Designing an antibody Fv against a sigma-70 region 2 domain

An aspartate stood out on the first helix of the site, its carboxylate set among leucines, a tyrosine and a proline. It belonged to the target, an RNA polymerase sigma-70 region 2 domain-containing protein from Actinomycetes.

Target sequence: MGLLDIYDTALPQVHGYLLSRCRDRTVAQDLTAETFLAAVTAARKQPTPPITTGWLIGVARHKHRHSVPDAAVSRS

Starting Fv: VH: EVQLVESGAEVVKPGASVKMSCKASGYNFTLYSLHWIKQTPGQGLEWIGAIDPGDGETSYTQKFKVKATLTSDKSSSTAYMQLSSLTSEDSAVYFCARVVDDYIVIFPYWGQGTSVTVSS VL: DIVMTQSPASLTVSLGQRATISCRASKSVYYKDVNLLHWYQQRPGQPPKLLIYLADELRSGVPARFNGSGSGTDFTLNIHPVEEEDAATYYCQHSYELPPTFGSGTKLEIK

Predicted structure:
Amino acid sequence: MGLLDIYDTALPQVHGYLLSRCRDRTVAQDLTAETFLAAVTAARKQPTPPITTGWLIGVARHKHRHSVPDAAVSRS
Amino acid sequence: EVQLVESGAEVVKPGASVKMSCKASGYNFTLYSLHWIKQTPGQGLEWIGAIDPGDGETSYTQKFKVKATLTSDKSSSTAYMQLSSLTSEDSAVYFCARVVDDYIVIFPYWGQGTSVTVSS
Amino acid sequence: DIVMTQSPASLTVSLGQRATISCRASKSVYYKDVNLLHWYQQRPGQPPKLLIYLADELRSGVPARFNGSGSGTDFTLNIHPVEEEDAATYYCQHSYELPPTFGSGTKLEIK
Repeated sequence: MGLLDIYDTALPQVHGYLLSRCRDRTVAQDLTAETFLAAVTAARKQPTPPITTGWLIGVARHKHRHSVPDAAVSRS
Repeated sequence: EVQLVESGAEVVKPGASVKMSCKASGYNFTLYSLHWIKQTPGQGLEWIGAIDPGDGETSYTQKFKVKATLTSDKSSSTAYMQLSSLTSEDSAVYFCARVVDDYIVIFPYWGQGTSVTVSS
Repeated sequence: DIVMTQSPASLTVSLGQRATISCRASKSVYYKDVNLLHWYQQRPGQPPKLLIYLADELRSGVPARFNGSGSGTDFTLNIHPVEEEDAATYYCQHSYELPPTFGSGTKLEIK
């Protein structure tokens, strides 16, 4: 199945989860994007993990606990 | 299925304003941003700006900050773009497009385009 | 703004042959193990249609004869074998930063 379609369906839940954990909306948006990029990288691995909404929430939770500034993707 | 239906073609005079619409269906309108893209033969595809229908937040390229105004109406699931002080350079096809993610801007869904012709 | 340069501006390819379309970004669009570069097909009178995202990921429903490759600043869209329905203009687009910008397009004709 297309990874973009999986993410498109899961996006409200991933973003909503991160908004509930982050007071800064920009940080939540950065971590949301990073969750998608992590899914792309994971889809390349063998064996490929089952990339579900629950899996994506788990990745988002992990990234929130280990928050790293995302300076390369921004809006003006 | 996700659909974006744009308003019909416009023929307008120089100096006037035009307001076009993009009606969304098949998804929760407030959860995904809508973007606007201009297409001309000479300059190809140009990104104009975006609106987050959840809170009305907008962003624009510098070129279009004065020219374009983006709004939306949650109750009708419709986004709007108004172009002001029209000149012949504004004659183009204008697309609305929906992203998945606001930071990694990929356009899987497009409206059919609104043709604007500026003539006297 | 990142300038996206496509070549050639147009090409004519025989049915069943290979079409190769190049896209070059004025700045690297590589970020966190992916390339933020996407390809669209536009037939006359239609909106653009997403073909490939993140340089090499095929959109669901896009035929396997479309293939994206490249990294950093240099990217390629290959179509093999070329079919009649592939006659269209192809655009690359980056999403590395705002504004996202598009290449000038490559018109593909089938002979």

All structures and outcomes here were predicted by a model, and none was checked by experiment. HC and LC mark the binder's heavy and light chains, and numbering is sequential along each chain, not by an antibody scheme.

In the starting complex that aspartate, target D8, formed a salt bridge with HC R98, while nearby target L4 lay against HC V100, I106 and P108 and LC Y53. Further along the site, acidic residues of CDR-H2 gathered around target R25, the tip of CDR-H3 covered target Q29, A33 and L37, and CDR-L1 reached target E34, V40 and R44. Each step mutated the template, meaning the best design up to that point.

Step 1. Carrying HC Y109->R, the binder was predicted to bind less well than the template. The tyrosine, at the end of CDR-H3, had only grazed target D8. An arginine might have paired with that carboxylate, but the variant could not be placed reliably on the target. The ring may have supported the base of the loop, since its marginal contact hardly explained the loss. The tyrosine stayed.

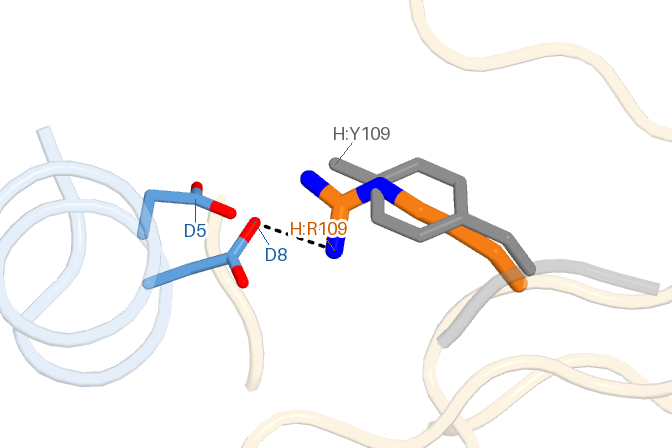
HC Y109->R near target D5 and D8, with the old side chain in gray, the new one in orange and target residues in blue. Dashes in these pictures mark polar contacts in a single prediction; only those that persist from model to model count as bonds in the text.

Step 2. Following HC R98->K, the binder was expected to hold the target far more weakly. The arginine had formed a salt bridge with target D8, and with lysine no dependable binding mode emerged. The charge was unchanged, so the position probably needed the guanidinium itself, with its longer reach and planar array of hydrogen-bond donors. The mutation was dropped.

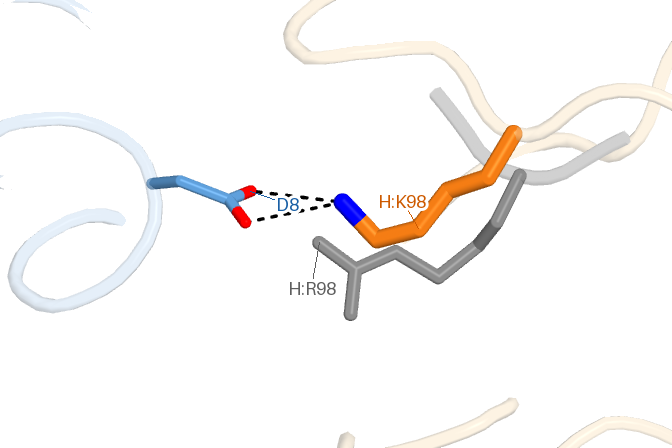
HC R98->K beside target D8.

Step 3. In the LC D56->S variant, computed recognition of the target was about equal to the template's. Aspartate and serine alike only brushed target R44 from CDR-L2, suggesting that the charge here contributed little. Elsewhere, HC E57 lost its salt bridge to target R25 and LC V34 came off target V40, at no evident cost. The template was kept.

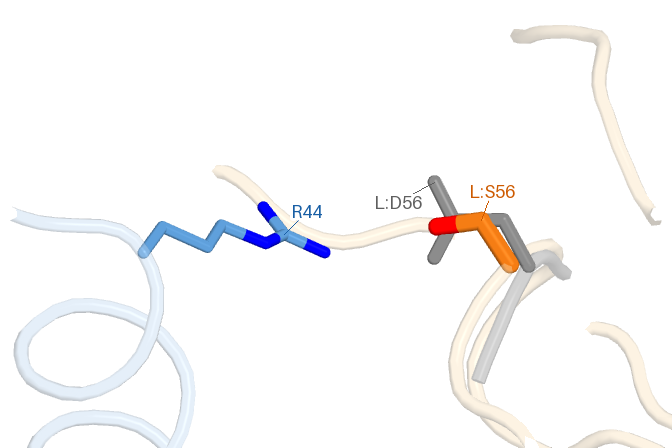
LC D56->S near target R44.

Step 4. Carrying HC V100->A/LC Y96->R, the binder was severely impaired in predicted binding. The valine in CDR-H3 had rested against target L4, Y7 and D8, whereas the tyrosine in CDR-L3 had no lasting contact. The variant gave no trustworthy complex. Alanine may have left a gap over the first helix, but an effect of the new arginine could not be separated from that. Neither mutation was retained.

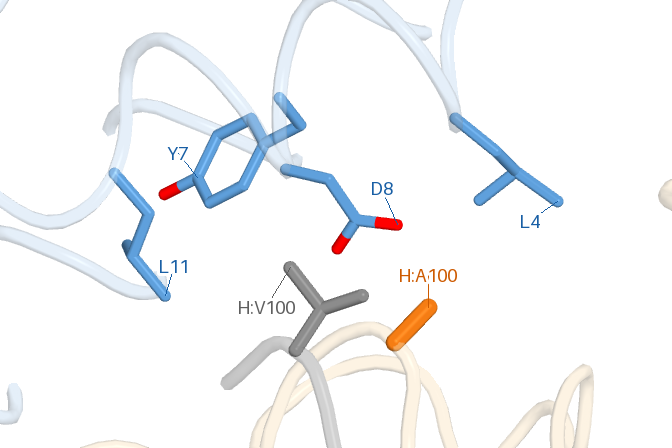
HC V100->A with target L4, Y7, D8 and L11.

Step 5. Following HC V100->N/LC Y53->G, modelled binding was far weaker than the template's. LC Y53, a framework residue, had lain against target L4 and hydrogen-bonded to its backbone. Glycine could offer neither ring nor hydroxyl, and asparagine put a polar amide where the valine had met the same leucine. The variant's position on the target was uncertain, and either change could have been responsible. Both were discarded.

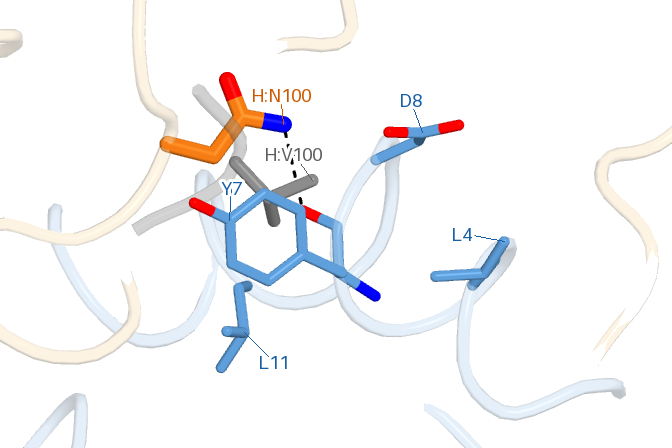
HC V100->N with target L4, Y7, D8 and L11.

Step 6. In the LC D33->E variant, predicted recognition roughly matched that of the template. This CDR-L1 residue made a backbone hydrogen bond to target R44 both before and after. A main-chain interaction would plausibly be indifferent to an extra methylene in the side chain. The template did not change.

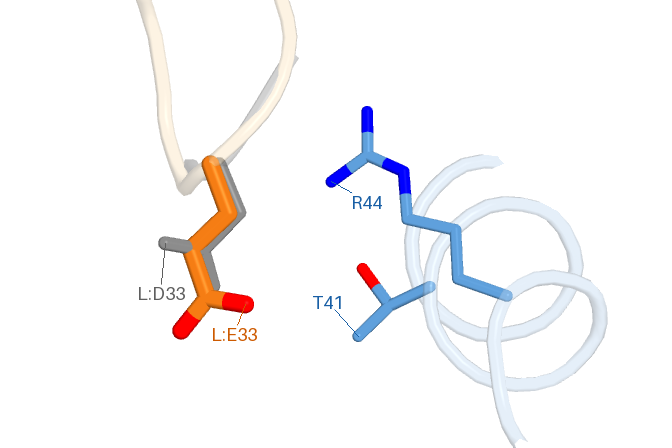
LC D33->E near target T41 and R44.

Step 7. Carrying LC Y31->I, the binder was essentially unchanged in computed binding. The CDR-L1 tyrosine had leaned on target L37 and on A72 and V73 near the target's C terminus, while isoleucine met target R75 instead. One set of contacts apparently stood in for the other, so the ring seemed dispensable. With nothing gained, the tyrosine remained.

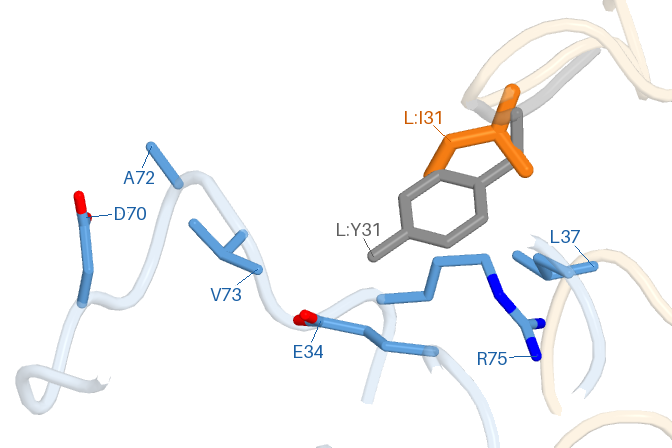
LC Y31->I among target E34, L37, A72, V73 and R75.

Step 8. Following HC D102->N, the binder was predicted to bind far more strongly. This CDR-H3 residue only skimmed target Q29 in either form, and the differences lay elsewhere. HC Y32 gained a hydrogen bond to target D8, HC D52 gained one to target Q29, and HC D55 settled against target R25. Meanwhile HC Y32 left target P12, HC I106 left target L4, and HC E57 lost its salt bridge to target R25. Removing a charge beside HC D101, facing a helix that bore target D30 and E34, may have eased repulsion and let the loops reseat. This variant became the template.

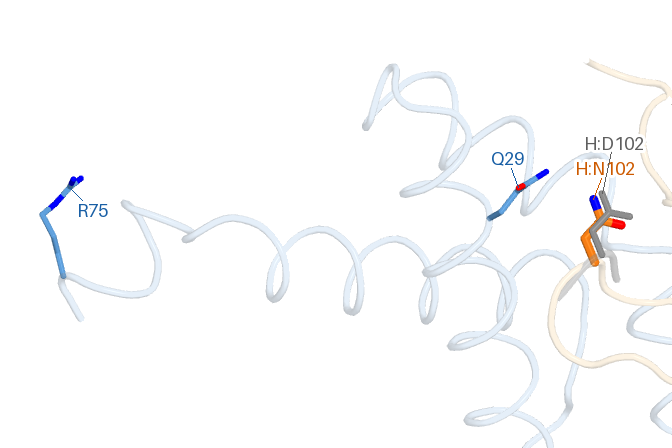
HC D102->N with target Q29 and R75.

Step 9. In the LC Y53->K variant, modelled recognition was far poorer than in the new template. The tyrosine had covered target L4 and bonded to its backbone, and with lysine no convincing arrangement of the complex was found. A flexible, charged chain was presumably a poor replacement for a ring against leucine. As a single mutation, it showed that this framework position mattered in its own right. It was not kept.

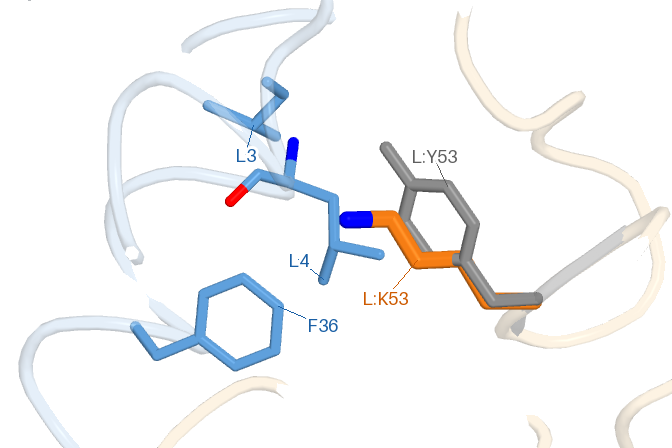
LC Y53->K, overlaid on the earlier design's pose, with target L3, L4 and F36.

Step 10. Carrying HC G54->Y, the binder was about level with the template in predicted binding. The CDR-H2 glycine had scarcely reached target R25, whereas the new ring lay against it, as aromatic rings often do with arginine. However, HC D55 stopped packing against that arginine, HC D52 lost its hydrogen bond to target Q29, and HC I106 eased off target F36. Gain and losses may have cancelled, and the template stood.

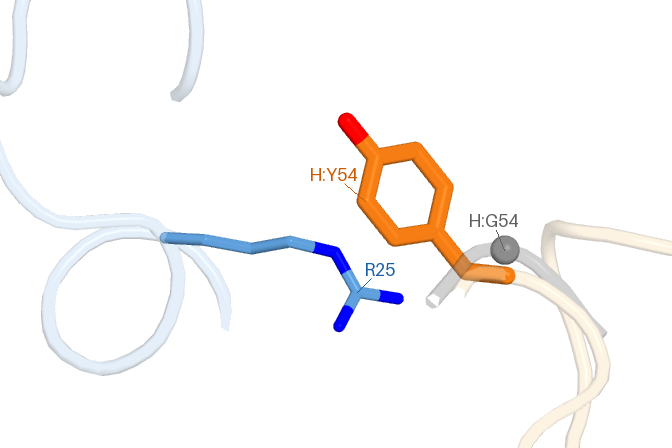
HC G54->Y beside target R25.

Step 11. Following HC G54->Y/LC Y96->I, the binder was expected to bind more strongly than the template. HC Y54 again lay against target R25, and the HC D52 hydrogen bond and HC D55 packing were again lost. HC D101 now met target Y7, while HC V100 withdrew from target D8. Since HC G54->Y alone had been neutral, the gain pointed to LC Y96->I, by itself or in combination. Neither side chain at LC 96 touched the target steadily, so any effect was probably indirect. Both mutations entered the template.

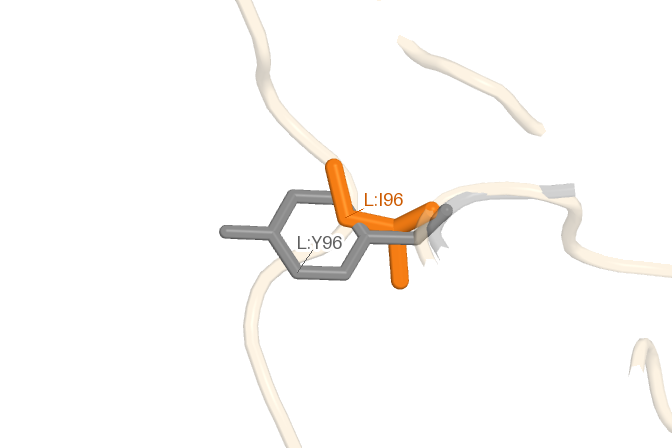
LC Y96->I, with no target residue close enough to be drawn.

Step 12. In the HC I106->V variant, computed recognition was poorer than in the template. The CDR-H3 isoleucine had just reached target F36, and the shorter valine made no persistent contact. New packing of HC P108 on target L4 and LC V34 on target L37 did not compensate. The missing methyl group may have helped fill the space between loop and target. Isoleucine was retained.

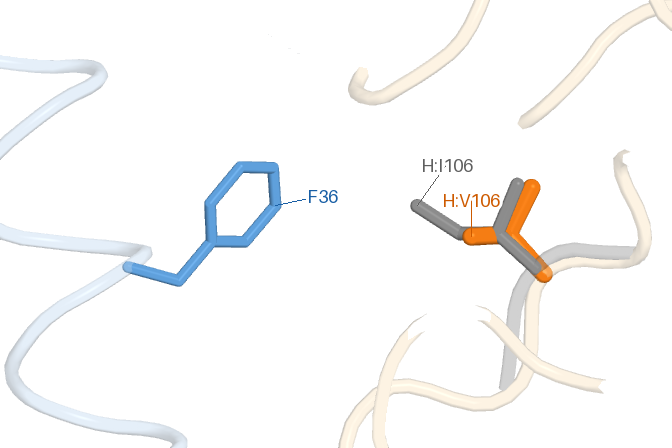
HC I106->V near target F36.

Step 13. Carrying HC Y32->M/LC Y53->E, the binder fell far below the template in predicted binding. HC Y32 in CDR-H1 had hydrogen-bonded to the backbone and side chain of target D8 and rested on target L11, while LC Y53 had held target L4. No reliable complex was obtained for the variant. Methionine lacked the hydroxyl, and glutamate brought negative charge toward a leucine on an already acidic helix, so either could have done the damage. Neither went forward.

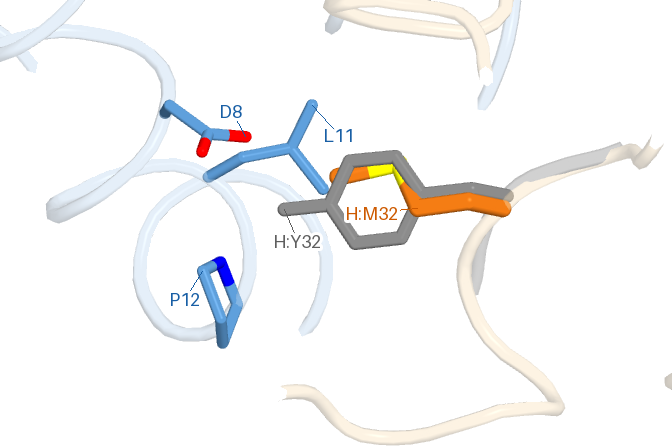
HC Y32->M, overlaid on the earlier design's pose, with target D8, L11 and P12.

Step 14. Following LC Y53->V, the binder was modelled as binding more weakly. Valine kept only a glancing contact with target L4 and lost the hydrogen bond to its backbone. HC V100 gained packing on target Y7 and HC Y103 a hydrogen bond to target Q29, without making up the difference. Hydrophobicity seemed better tolerated here than lysine's charge, but insufficient without tyrosine's reach and hydroxyl. The template was unchanged.

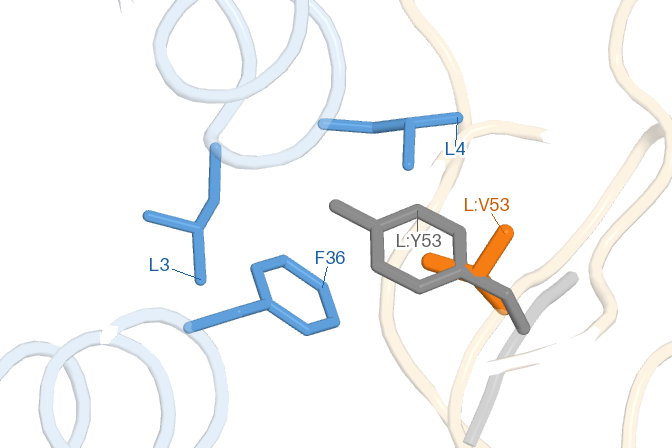
LC Y53->V with target L3, L4 and F36.

Step 15. In the HC Y103->K variant, predicted recognition was improved over the template. At the tip of CDR-H3, the tyrosine had lain across target Q29 and D30. Lysine preserved that packing, extended it to target A33 and formed a salt bridge with target D30. Its methylenes apparently replaced the ring along the helix, while its amine supplied a complementary charge. The mutation was adopted.

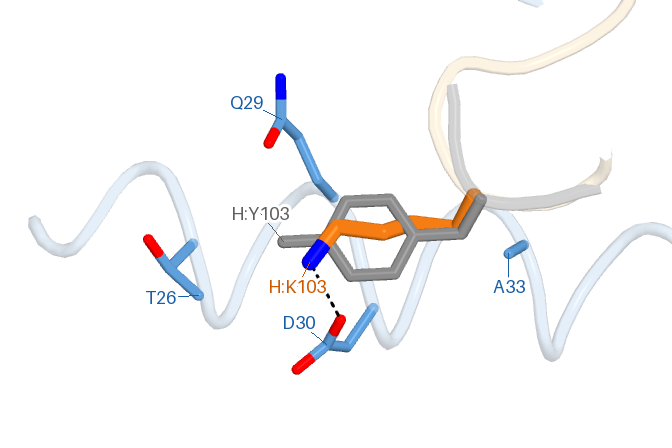
HC Y103->K with target T26, Q29, D30 and A33.

The best design overall carried HC G54->Y/HC D102->N/HC Y103->K/LC Y96->I. It was predicted to bind far better than the starting Fv, and its interface was modelled with confidence.

Final Fv: VH: EVQLVESGAEVVKPGASVKMSCKASGYNFTLYSLHWIKQTPGQGLEWIGAIDPYDGETSYTQKFKVKATLTSDKSSSTAYMQLSSLTSEDSAVYFCARVVDNKIVIFPYWGQGTSVTVSS VL: DIVMTQSPASLTVSLGQRATISCRASKSVYYKDVNLLHWYQQRPGQPPKLLIYLADELRSGVPARFNGSGSGTDFTLNIHPVEEEDAATYYCQHSIELPPTFGSGTKLEIK

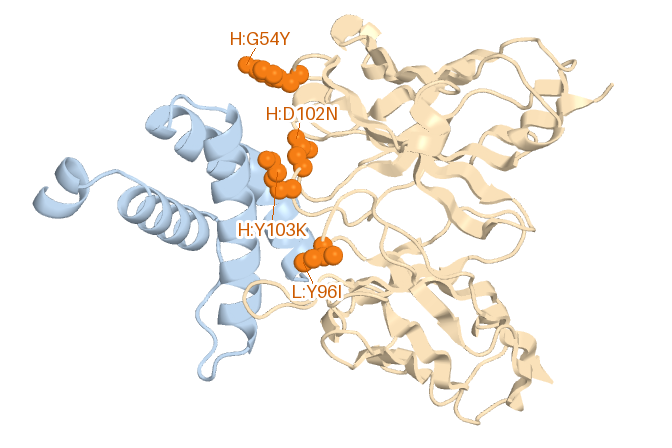
The whole final complex, with the target in pale blue, the binder in pale orange and the side chains that differ from the start as orange spheres.

On the target's first helix, the predictions favored keeping arginine at HC 98 for target D8 and tyrosine at LC 53 for target L4. They also favored tyrosine at HC 109, which hydrogen-bonded to target D8 in the final complex, and isoleucine over valine at HC 106. HC Y32 and HC V100 looked worth preserving, although they were changed only alongside other mutations.

Along the helix bearing target D30 and E34, the predictions favored a less acidic CDR-H3, with a neutral amide at HC 102 and lysine at HC 103. Tyrosine at HC 54, against target R25, came with a gain only when paired with isoleucine at LC 96. HC I104, LC V34 and LC L54 covered the nonpolar patch of target F36, L37 and V40, and LC K32 paired with target E34, but none of these was varied. LC 31, 33 and 56 tolerated the substitutions tried. What the models disfavored was shortening or adding charge to the side chains around target L4 and F36, and assuming that any positive residue would suit target D8.